# Mutating a nanobody against a Legionella DJ-1/PfpI family protein

The target, a DJ-1/PfpI family protein from Legionella pneumophila: MPTSKKILMIVGDFNEDLEVYFPYQAMLMNNYLIDTVSPGKNKGDFIQTAVHDLDKPHLQSYTEKLGHLFPITADFSKITLKDYDALIIPGGRAAEYQRLNKDILAITRHFHETNKPIACICHGIQILAEALRNPVI

The starting nanobody, numbered sequentially along its chain: QVQLQESGGGLVQAGGSLRLSCAASGNISSINNWGWYRQAPGKEREFVAGIFLGYPYYADSVKGRFTISRDNAKNTVYLQMNSLKPEDTAVYYCAAVTYSSSGPYWGQGTQVTVSS

Backbone model:
Amino acid sequence: MPTSKKILMIVGDFNEDLEVYFPYQAMLMNNYLIDTVSPGKNKGDFIQTAVHDLDKPHLQSYTEKLGHLFPITADFSKITLKDYDALIIPGGRAAEYQRLNKDILAITRHFHETNKPIACICHGIQILAEALRNPVI
Amino acid sequence: QVQLQESGGGLVQAGGSLRLSCAASGNISSINNWGWYRQAPGKEREFVAGIFLGYPYYADSVKGRFTISRDNAKNTVYLQMNSLKPEDTAVYYCAAVTYSSSGPYWGQGTQVTVSS
Repeated sequence: MPTSKKILMIVGDFNEDLEVYFPYQAMLMNNYLIDTVSPGKNKGDFIQTAVHDLDKPHLQSYTEKLGHLFPITADFSKITLKDYDALIIPGGRAAEYQRLNKDILAITRHFHETNKPIACICHGIQILAEALRNPVI
Repeated sequence: QVQLQESGGGLVQAGGSLRLSCAASGNISSINNWGWYRQAPGKEREFVAGIFLGYPYYADSVKGRFTISRDNAKNTVYLQMNSLKPEDTAVYYCAAVTYSSSGPYWGQGTQVTVSS
């Protein structure tokens, strides 16, 4: 029997809460396998999610409230990229530091260069933009 | 507040089996993640198995030998441990995470000792 599609989701502290929970559950509902990973974290660790604080609409940017703990289900240091069929990059405050992480950028480039789907949500697009950055342009 | 009570630990010979239980009480309706962790003397606590939104995941060292399962009617999670090895000797801790909590709730632990 052929193996199910396997999805890699890169998560981090202060990802937007819905942007990790919804894609995770959506992949499971479609009978995909999905692993959550974050640099420096192993199975049994967690990220701390965040939620936009919408109570101050007069400000030019937002702050956030704490969301939930969201589990890491695979070891970042032990993933084998060829085993994954697609990449999901949730957004939120996490993108601010994730876009500077060389390992995250290298992973993102792998999926692009191998023509595998990449789904970015909200600020998660910043990781894709940085990974595909043309240094001349 | 969530309270967790582990049970089912004990002494067993290598190759044997044990079933651990973790019963939850208190404000349990929002638990979305359960975990089993273990700590051997002189070592850091390590992850064993978890179940998140009904889907299990395992440490590499126990995959294929241990099974995590949940009984919604009893608000209890189980760890079925088969083919036990002496290196499985540890205190086993149950952990639970709720949608509203800022950190895991922990049980007091149950000793598992596997003799050769």

All structures here are computed, as is every judgment that a mutation strengthens, weakens or maintains binding; none is measured.

1. The first round changes glycine 54 to serine in CDR2, and predicted affinity holds steady. The glycine makes no lasting contact, and the serine only grazes the target's Leu28. The starting sequence remains the working design.

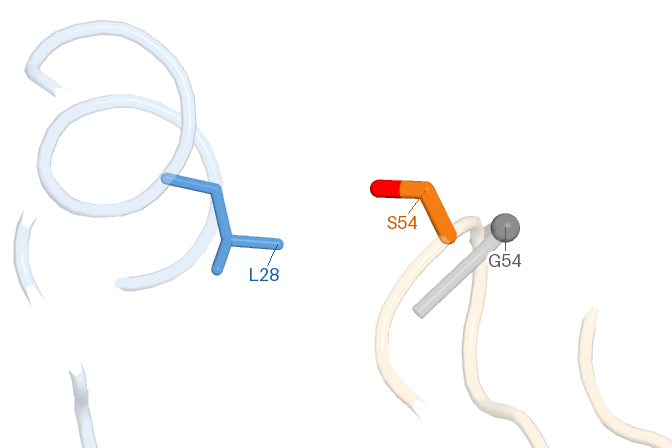
Glycine 54 to serine near Leu28, with the old side chain gray, the new one orange and target residues blue. Dashes in these pictures mark polar contacts in a single prediction; the text follows the consensus of the predictions, so the two can differ.

2. Mutating asparagine 33 to tryptophan in CDR1 and tyrosine 55 to histidine in CDR2 gives a predicted gain. Asn33 hardly reached the target's Phe46 and Pro71, whereas the broad indole rests on both and on Gly44, plausibly covering more nonpolar surface. His55 keeps the tyrosine's contact with target Leu28. Neither mutation is isolated, and both enter the working design.

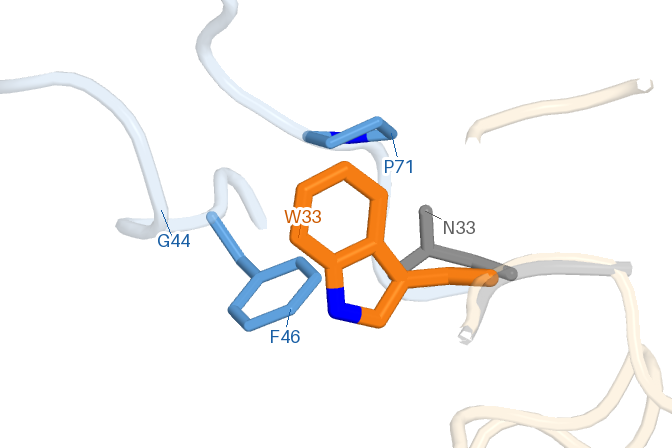
Asparagine 33 to tryptophan, with target Gly44, Phe46 and Pro71.

3. Leucine 53 to glutamine in CDR2 comes with valine 97 to tryptophan, serine 100 to threonine and proline 104 to tyrosine in CDR3. Predicted affinity falls. Gln53 hydrogen-bonds to target Gln25 but abandons Tyr21 and Tyr24, probably a poor exchange. Trp97 loses target Phe46, which Tyr104 picks up, while Thr100 makes no stable contact. The binder's Tyr99 also loses its backbone hydrogen bond to target His68. The set is dropped.

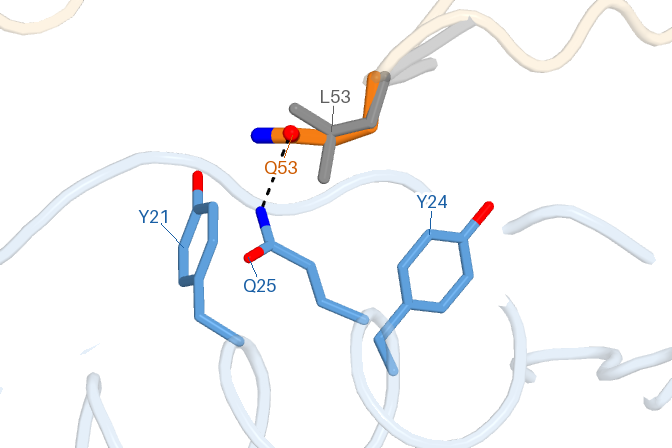
Leucine 53 to glutamine, with target Tyr21, Tyr24 and Gln25.

4. Phenylalanine 52 to arginine in CDR2, with tyrosine 99 to alanine in CDR3, brings a large predicted loss and is discarded. Phe52 lies against the target's Tyr21, Tyr24, Phe70 and Pro71. Arginine puts a charge among these rings, and both it and neighboring Leu53 lose Tyr24. Ala99 retains the backbone bond to target His68 but no longer packs against it or Tyr21. Either mutation could be costly.

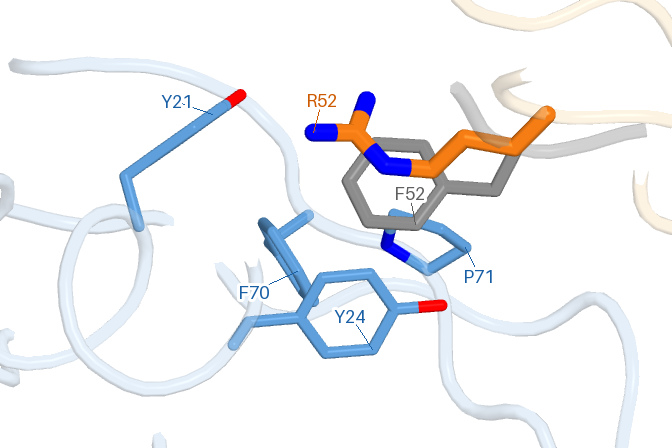
Phenylalanine 52 to arginine, with target Tyr21, Tyr24, Phe70 and Pro71.

5. With tryptophan 33 to arginine, histidine 55 to asparagine and serine 101 to leucine in CDR3, the nanobody is expected to be a much weaker binder. It cannot be placed reliably on the target, so its contacts are unknown. A charge beside target Phe46 and Pro71 is one possible cause. The working design stays.

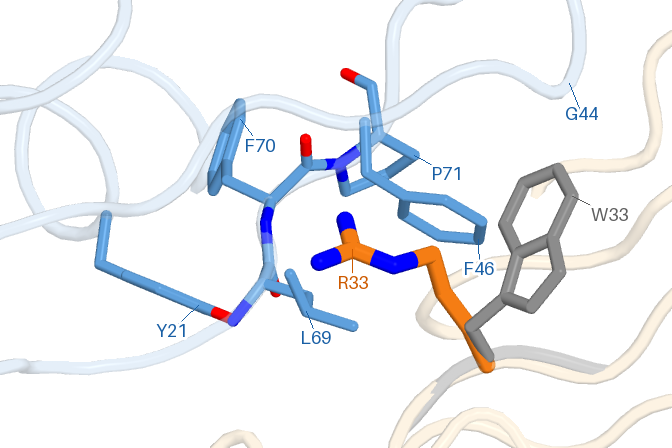
Tryptophan 33 to arginine, laid onto the earlier pose near target Gly44, Phe46 and Pro71.

6. Changing phenylalanine 52 to tyrosine and leucine 53 to tryptophan is predicted to destabilize the complex. Both positions lose the target's Tyr21, and Trp53 also loses Tyr24, keeping only Gln25. The larger rings may fit poorly against this helix, and neither is retained.

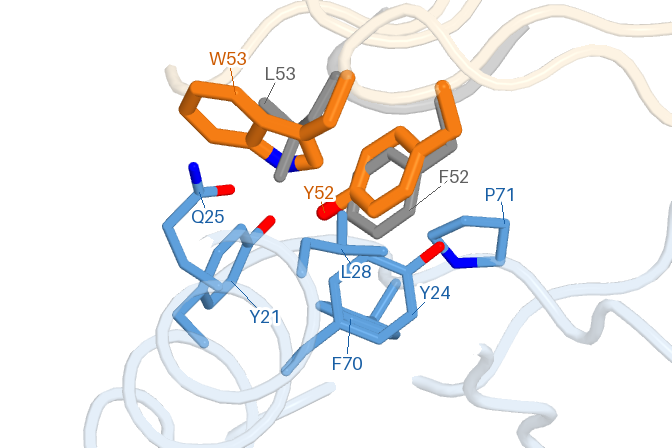
Phenylalanine 52 to tyrosine and leucine 53 to tryptophan, with target Tyr21, Tyr24 and Gln25.

7. Alanine 59 to threonine, in CDR2, leaves predicted affinity about level. The alanine just brushes target Lys43 and the threonine has no persistent partner, so little seems at stake. The working design keeps alanine.

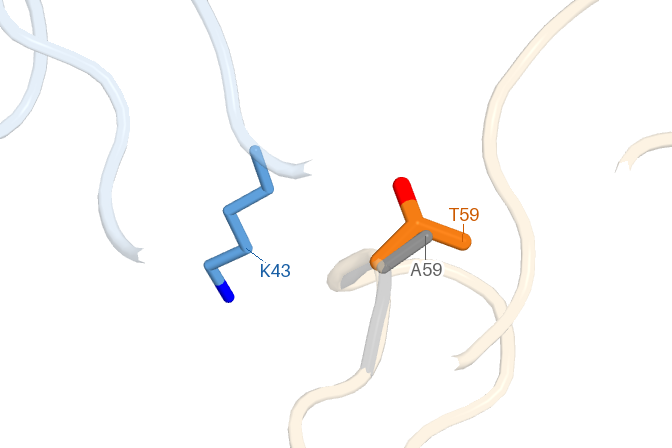
Alanine 59 to threonine, with target Lys43.

8. This round combines tryptophan 33 to asparagine, histidine 55 to glycine and serine 102 to threonine in CDR3, with no clear predicted change. Asn33 holds only Pro71 on the target, Gly55 gives up Leu28, and Thr102 skims Leu69. The binder's Leu53 and Tyr57 lose contacts with target Tyr24, but a new hydrogen bond to it from the Gly54 backbone may compensate. Tryptophan thus appears dispensable in this setting, though the working design is unchanged.

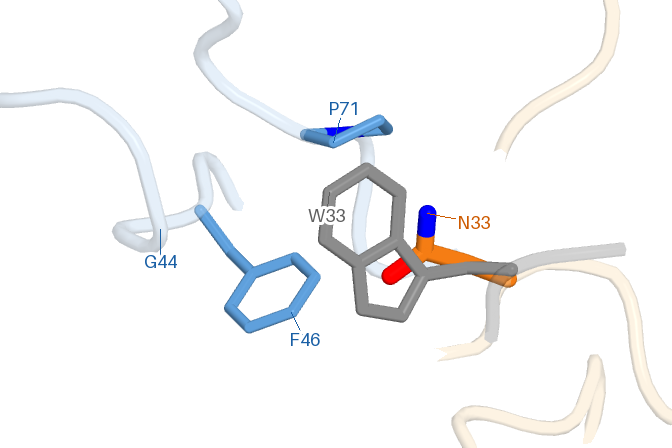
Tryptophan 33 to asparagine, with target Gly44, Phe46 and Pro71.

9. Next come tryptophan 33 to arginine, tyrosine 57 to glycine in CDR2 and serine 101 to aspartate. Predicted affinity falls sharply, and the variant is set aside. No dependable binding mode emerges. Arg33 is shared with round 5, which makes it suspect, but glycine also removes the side chain that hydrogen-bonded to target Tyr24 and leaned on Thr73.

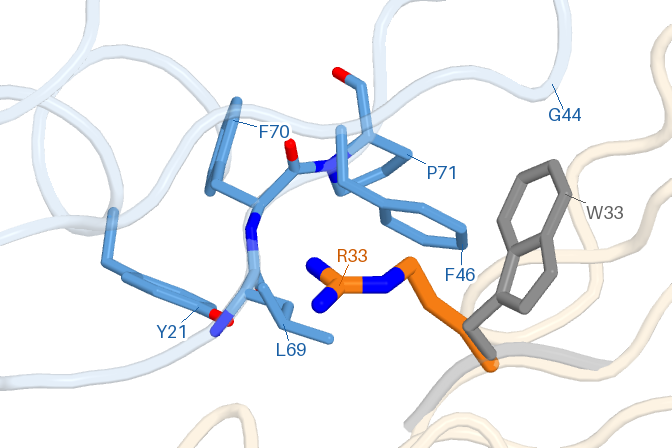
Tryptophan 33 to arginine, superimposed on the earlier pose beside target Gly44, Phe46 and Pro71.

10. Phenylalanine 52 to arginine, leucine 53 to methionine, tyrosine 99 to tryptophan and glycine 103 to aspartate in CDR3 produce a large predicted loss. The pose is too uncertain for contacts to explain it, although new charges at positions that faced the target's aromatic patch and Leu69 could be responsible. None is kept.

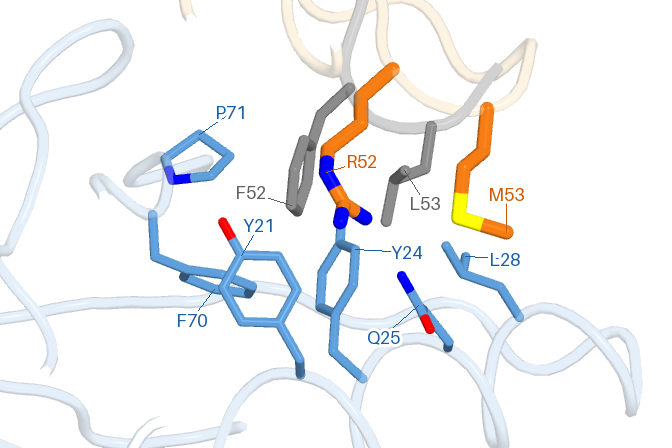
Phenylalanine 52 to arginine and leucine 53 to methionine, with target Tyr21, Tyr24, Gln25 and Phe70.

11. After phenylalanine 52 to tyrosine, tyrosine 58 to phenylalanine in CDR2 and serine 100 to arginine, weaker binding is expected. Position 58 still hydrogen-bonds to target Lys43 through its backbone, which needs no side-chain hydroxyl, and position 100 remains marginal to His68. Tyr52 again misses target Tyr21, making it the likeliest cause, though it is not isolated. The working design stands.

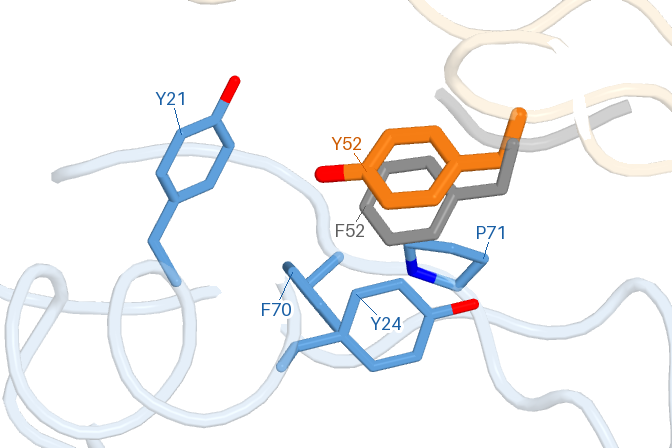
Phenylalanine 52 to tyrosine, with target Tyr21, Tyr24, Phe70 and Pro71.

12. Phenylalanine 52 to arginine, now alone, is predicted to destabilize the complex severely. Arginine still reaches target Tyr24, Phe70 and Pro71 but loses Tyr21, as does the hydrogen bond from the binder's Asn32; Leu53 gains Leu28. The probable cost is shielding a charge from water in a largely nonpolar site. This mutation could by itself account for rounds 4 and 10, and Phe52 stays.

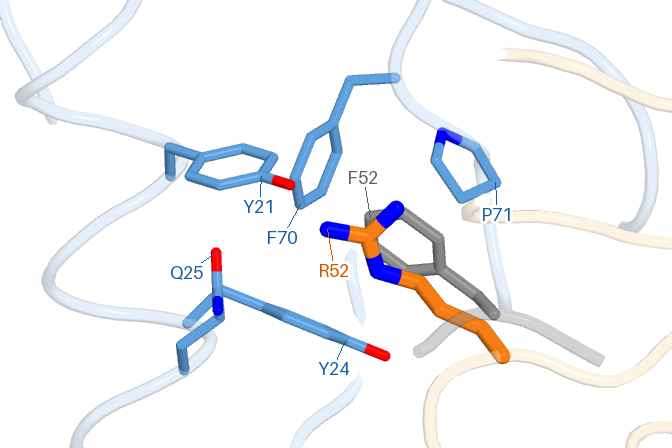
Phenylalanine 52 to arginine, among target Tyr21, Tyr24, Phe70 and Pro71.

13. Asparagine 32 to glutamine in CDR1, phenylalanine 52 to leucine and tyrosine 99 to tryptophan together preserve predicted affinity. Leu52 also loses target Tyr21, but it is nonpolar, and Gln32 now packs on that ring while keeping the hydrogen bond. Trp99 reproduces the tyrosine's contacts. Position 52 therefore need not be aromatic, at least with these partners. The mutations are not adopted.

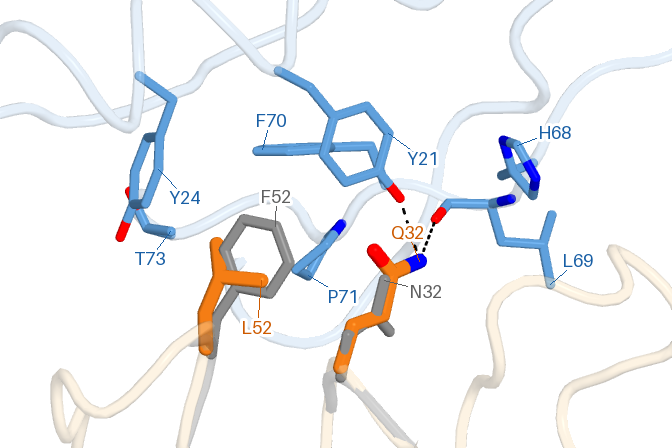
Phenylalanine 52 to leucine and asparagine 32 to glutamine, with target Tyr21, Tyr24, Phe70 and Pro71.

14. The mutations are alanine 59 to glutamate, valine 97 to serine and tyrosine 99 to phenylalanine, and predicted affinity rises. The contacts do not explain why. Glu59 approaches the like-charged target Asp75, Ser97 gives up Phe46 and most of its contact with Leu69, and Phe99 keeps Tyr21 and the backbone bond to His68 but no longer packs on the histidine. The binder's Tyr57 also loses its bond to target Tyr24. All three mutations join the working design.

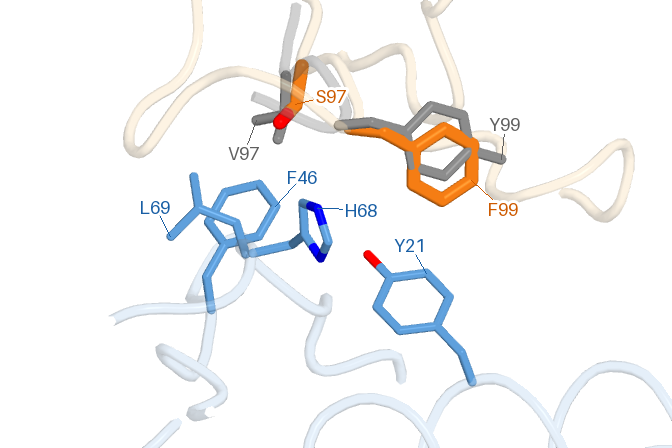
Tyrosine 99 to phenylalanine and valine 97 to serine, with target Tyr21, Phe46, His68 and Leu69.

15. Tryptophan 33 to phenylalanine, tyrosine 57 to arginine and serine 97 to threonine yield a predicted loss. The contacts look encouraging: Arg57 forms a salt bridge with target Asp35 and hydrogen bonds to Tyr24 and the Ile34 backbone, Thr97 packs on Phe46 and Leu69, and Phe33 keeps the tryptophan's partners. The new polar bonds may not repay the cost of shedding water, but the cause is unresolved. The set is not carried forward.

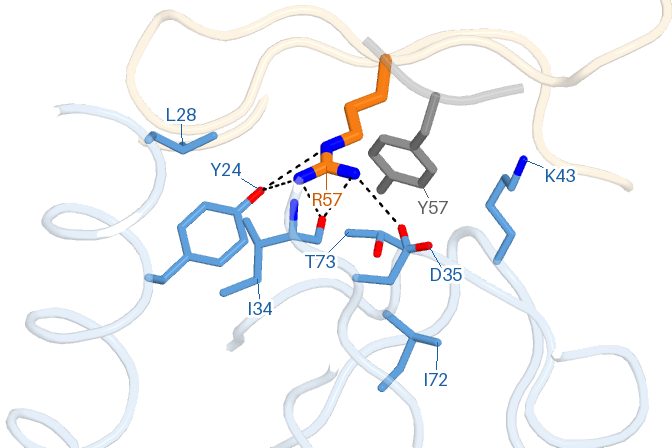
Tyrosine 57 to arginine, with target Tyr24, Ile34, Asp35 and Thr73.

16. Phenylalanine 99 to methionine, on its own, is predicted to stabilize the complex. The residue leaves target Tyr21 for Phe46, Leu69 and Phe70, and its backbone hydrogen bond moves from His68 to the Leu69 backbone. The flexible chain presumably settles into this hydrophobic surface well enough to offset losing the bond from the binder's Asn32 to target Tyr21. Met99 enters the working design.

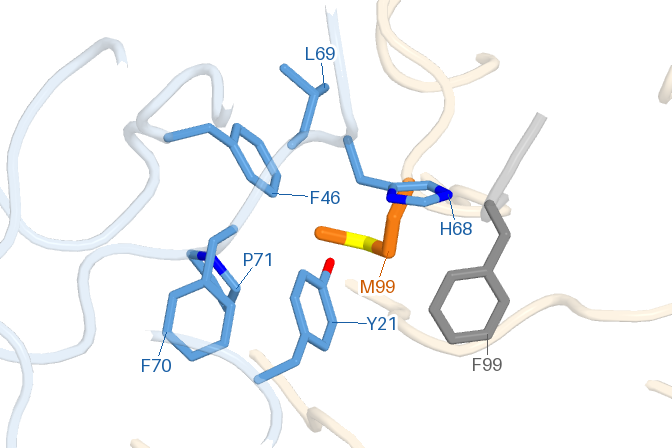
Phenylalanine 99 to methionine, with the old binder laid onto the new pose near target Tyr21, Phe46, Leu69 and Phe70.

17. With leucine 53 to phenylalanine, histidine 55 to valine, serine 97 to tyrosine and glycine 103 to isoleucine, the nanobody is expected to be a stronger binder. Phe53 adds target Tyr21 to Tyr24 and Gln25, Val55 maintains Leu28, and Ile103 only brushes Leu69. Where Ser97 had no lasting contact, Tyr97 packs on target His68 and Leu69 and hydrogen-bonds to the Leu69 backbone. Met99 leaves Phe46 and returns its backbone bond to His68, while the framework's Asp60 gains a salt bridge with target Lys78 but nears Asp75. The added aromatic packing is a plausible cause, though no mutation is isolated. All four are kept.

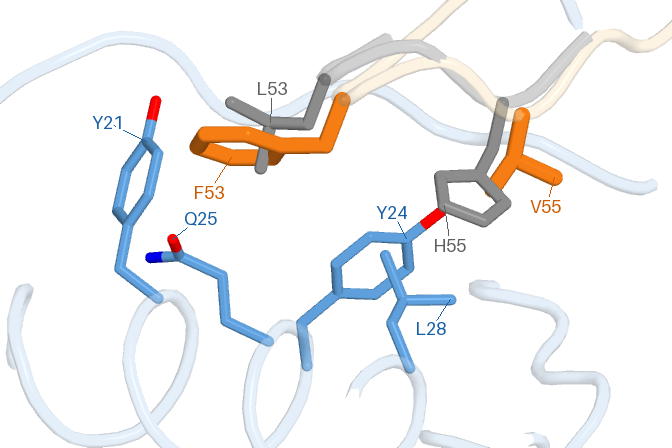
Leucine 53 to phenylalanine and histidine 55 to valine, with target Tyr21, Tyr24, Gln25 and Leu28.

This last working design is the best overall, with a confidently modelled interface and far higher predicted affinity than the start: QVQLQESGGGLVQAGGSLRLSCAASGNISSINWWGWYRQAPGKEREFVAGIFFGVPYYEDSVKGRFTISRDNAKNTVYLQMNSLKPEDTAVYYCAAYTMSSSIPYWGQGTQVTVSS

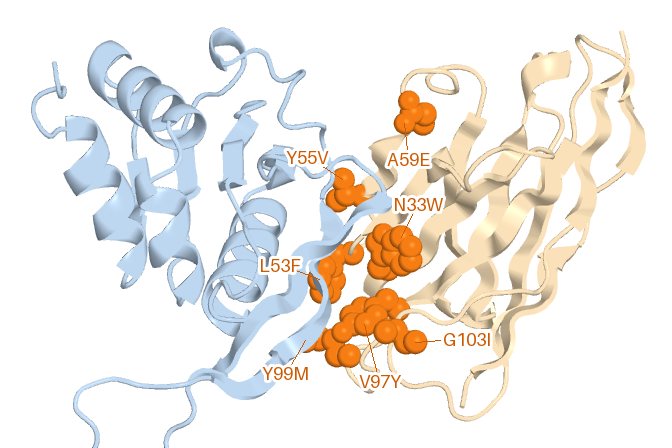
The final complex, with the target pale blue, the binder pale orange and side chains that differ from the start as orange spheres.

Against this target, the predictions favor nonpolar coverage of the patch formed by Tyr21, Tyr24, Phe70 and Pro71. Binder position 52 suits phenylalanine, with leucine tolerated in one combination, and phenylalanine at 53 extends the coverage along the helix. In CDR3, methionine at 99 is the one gain traced to a single mutation, and its backbone bonds to the target's His68–Leu69 strand. The best design also sets Tyr97 on that strand and Trp33 on target Phe46 and Pro71, though both arrived with other mutations. Position 55, facing target Leu28, accepts varied side chains.

The binder's Tyr37, Phe47, Tyr57, Tyr58 backbone and Asp60 hold the region around target Lys43 and Gly44, although most were never varied. The predictions argue most firmly against arginine at 52, and more tentatively against arginine at 33, tyrosine at 52, and glutamine or tryptophan at 53. An extra hydrogen bond or salt bridge is no guarantee of a predicted gain.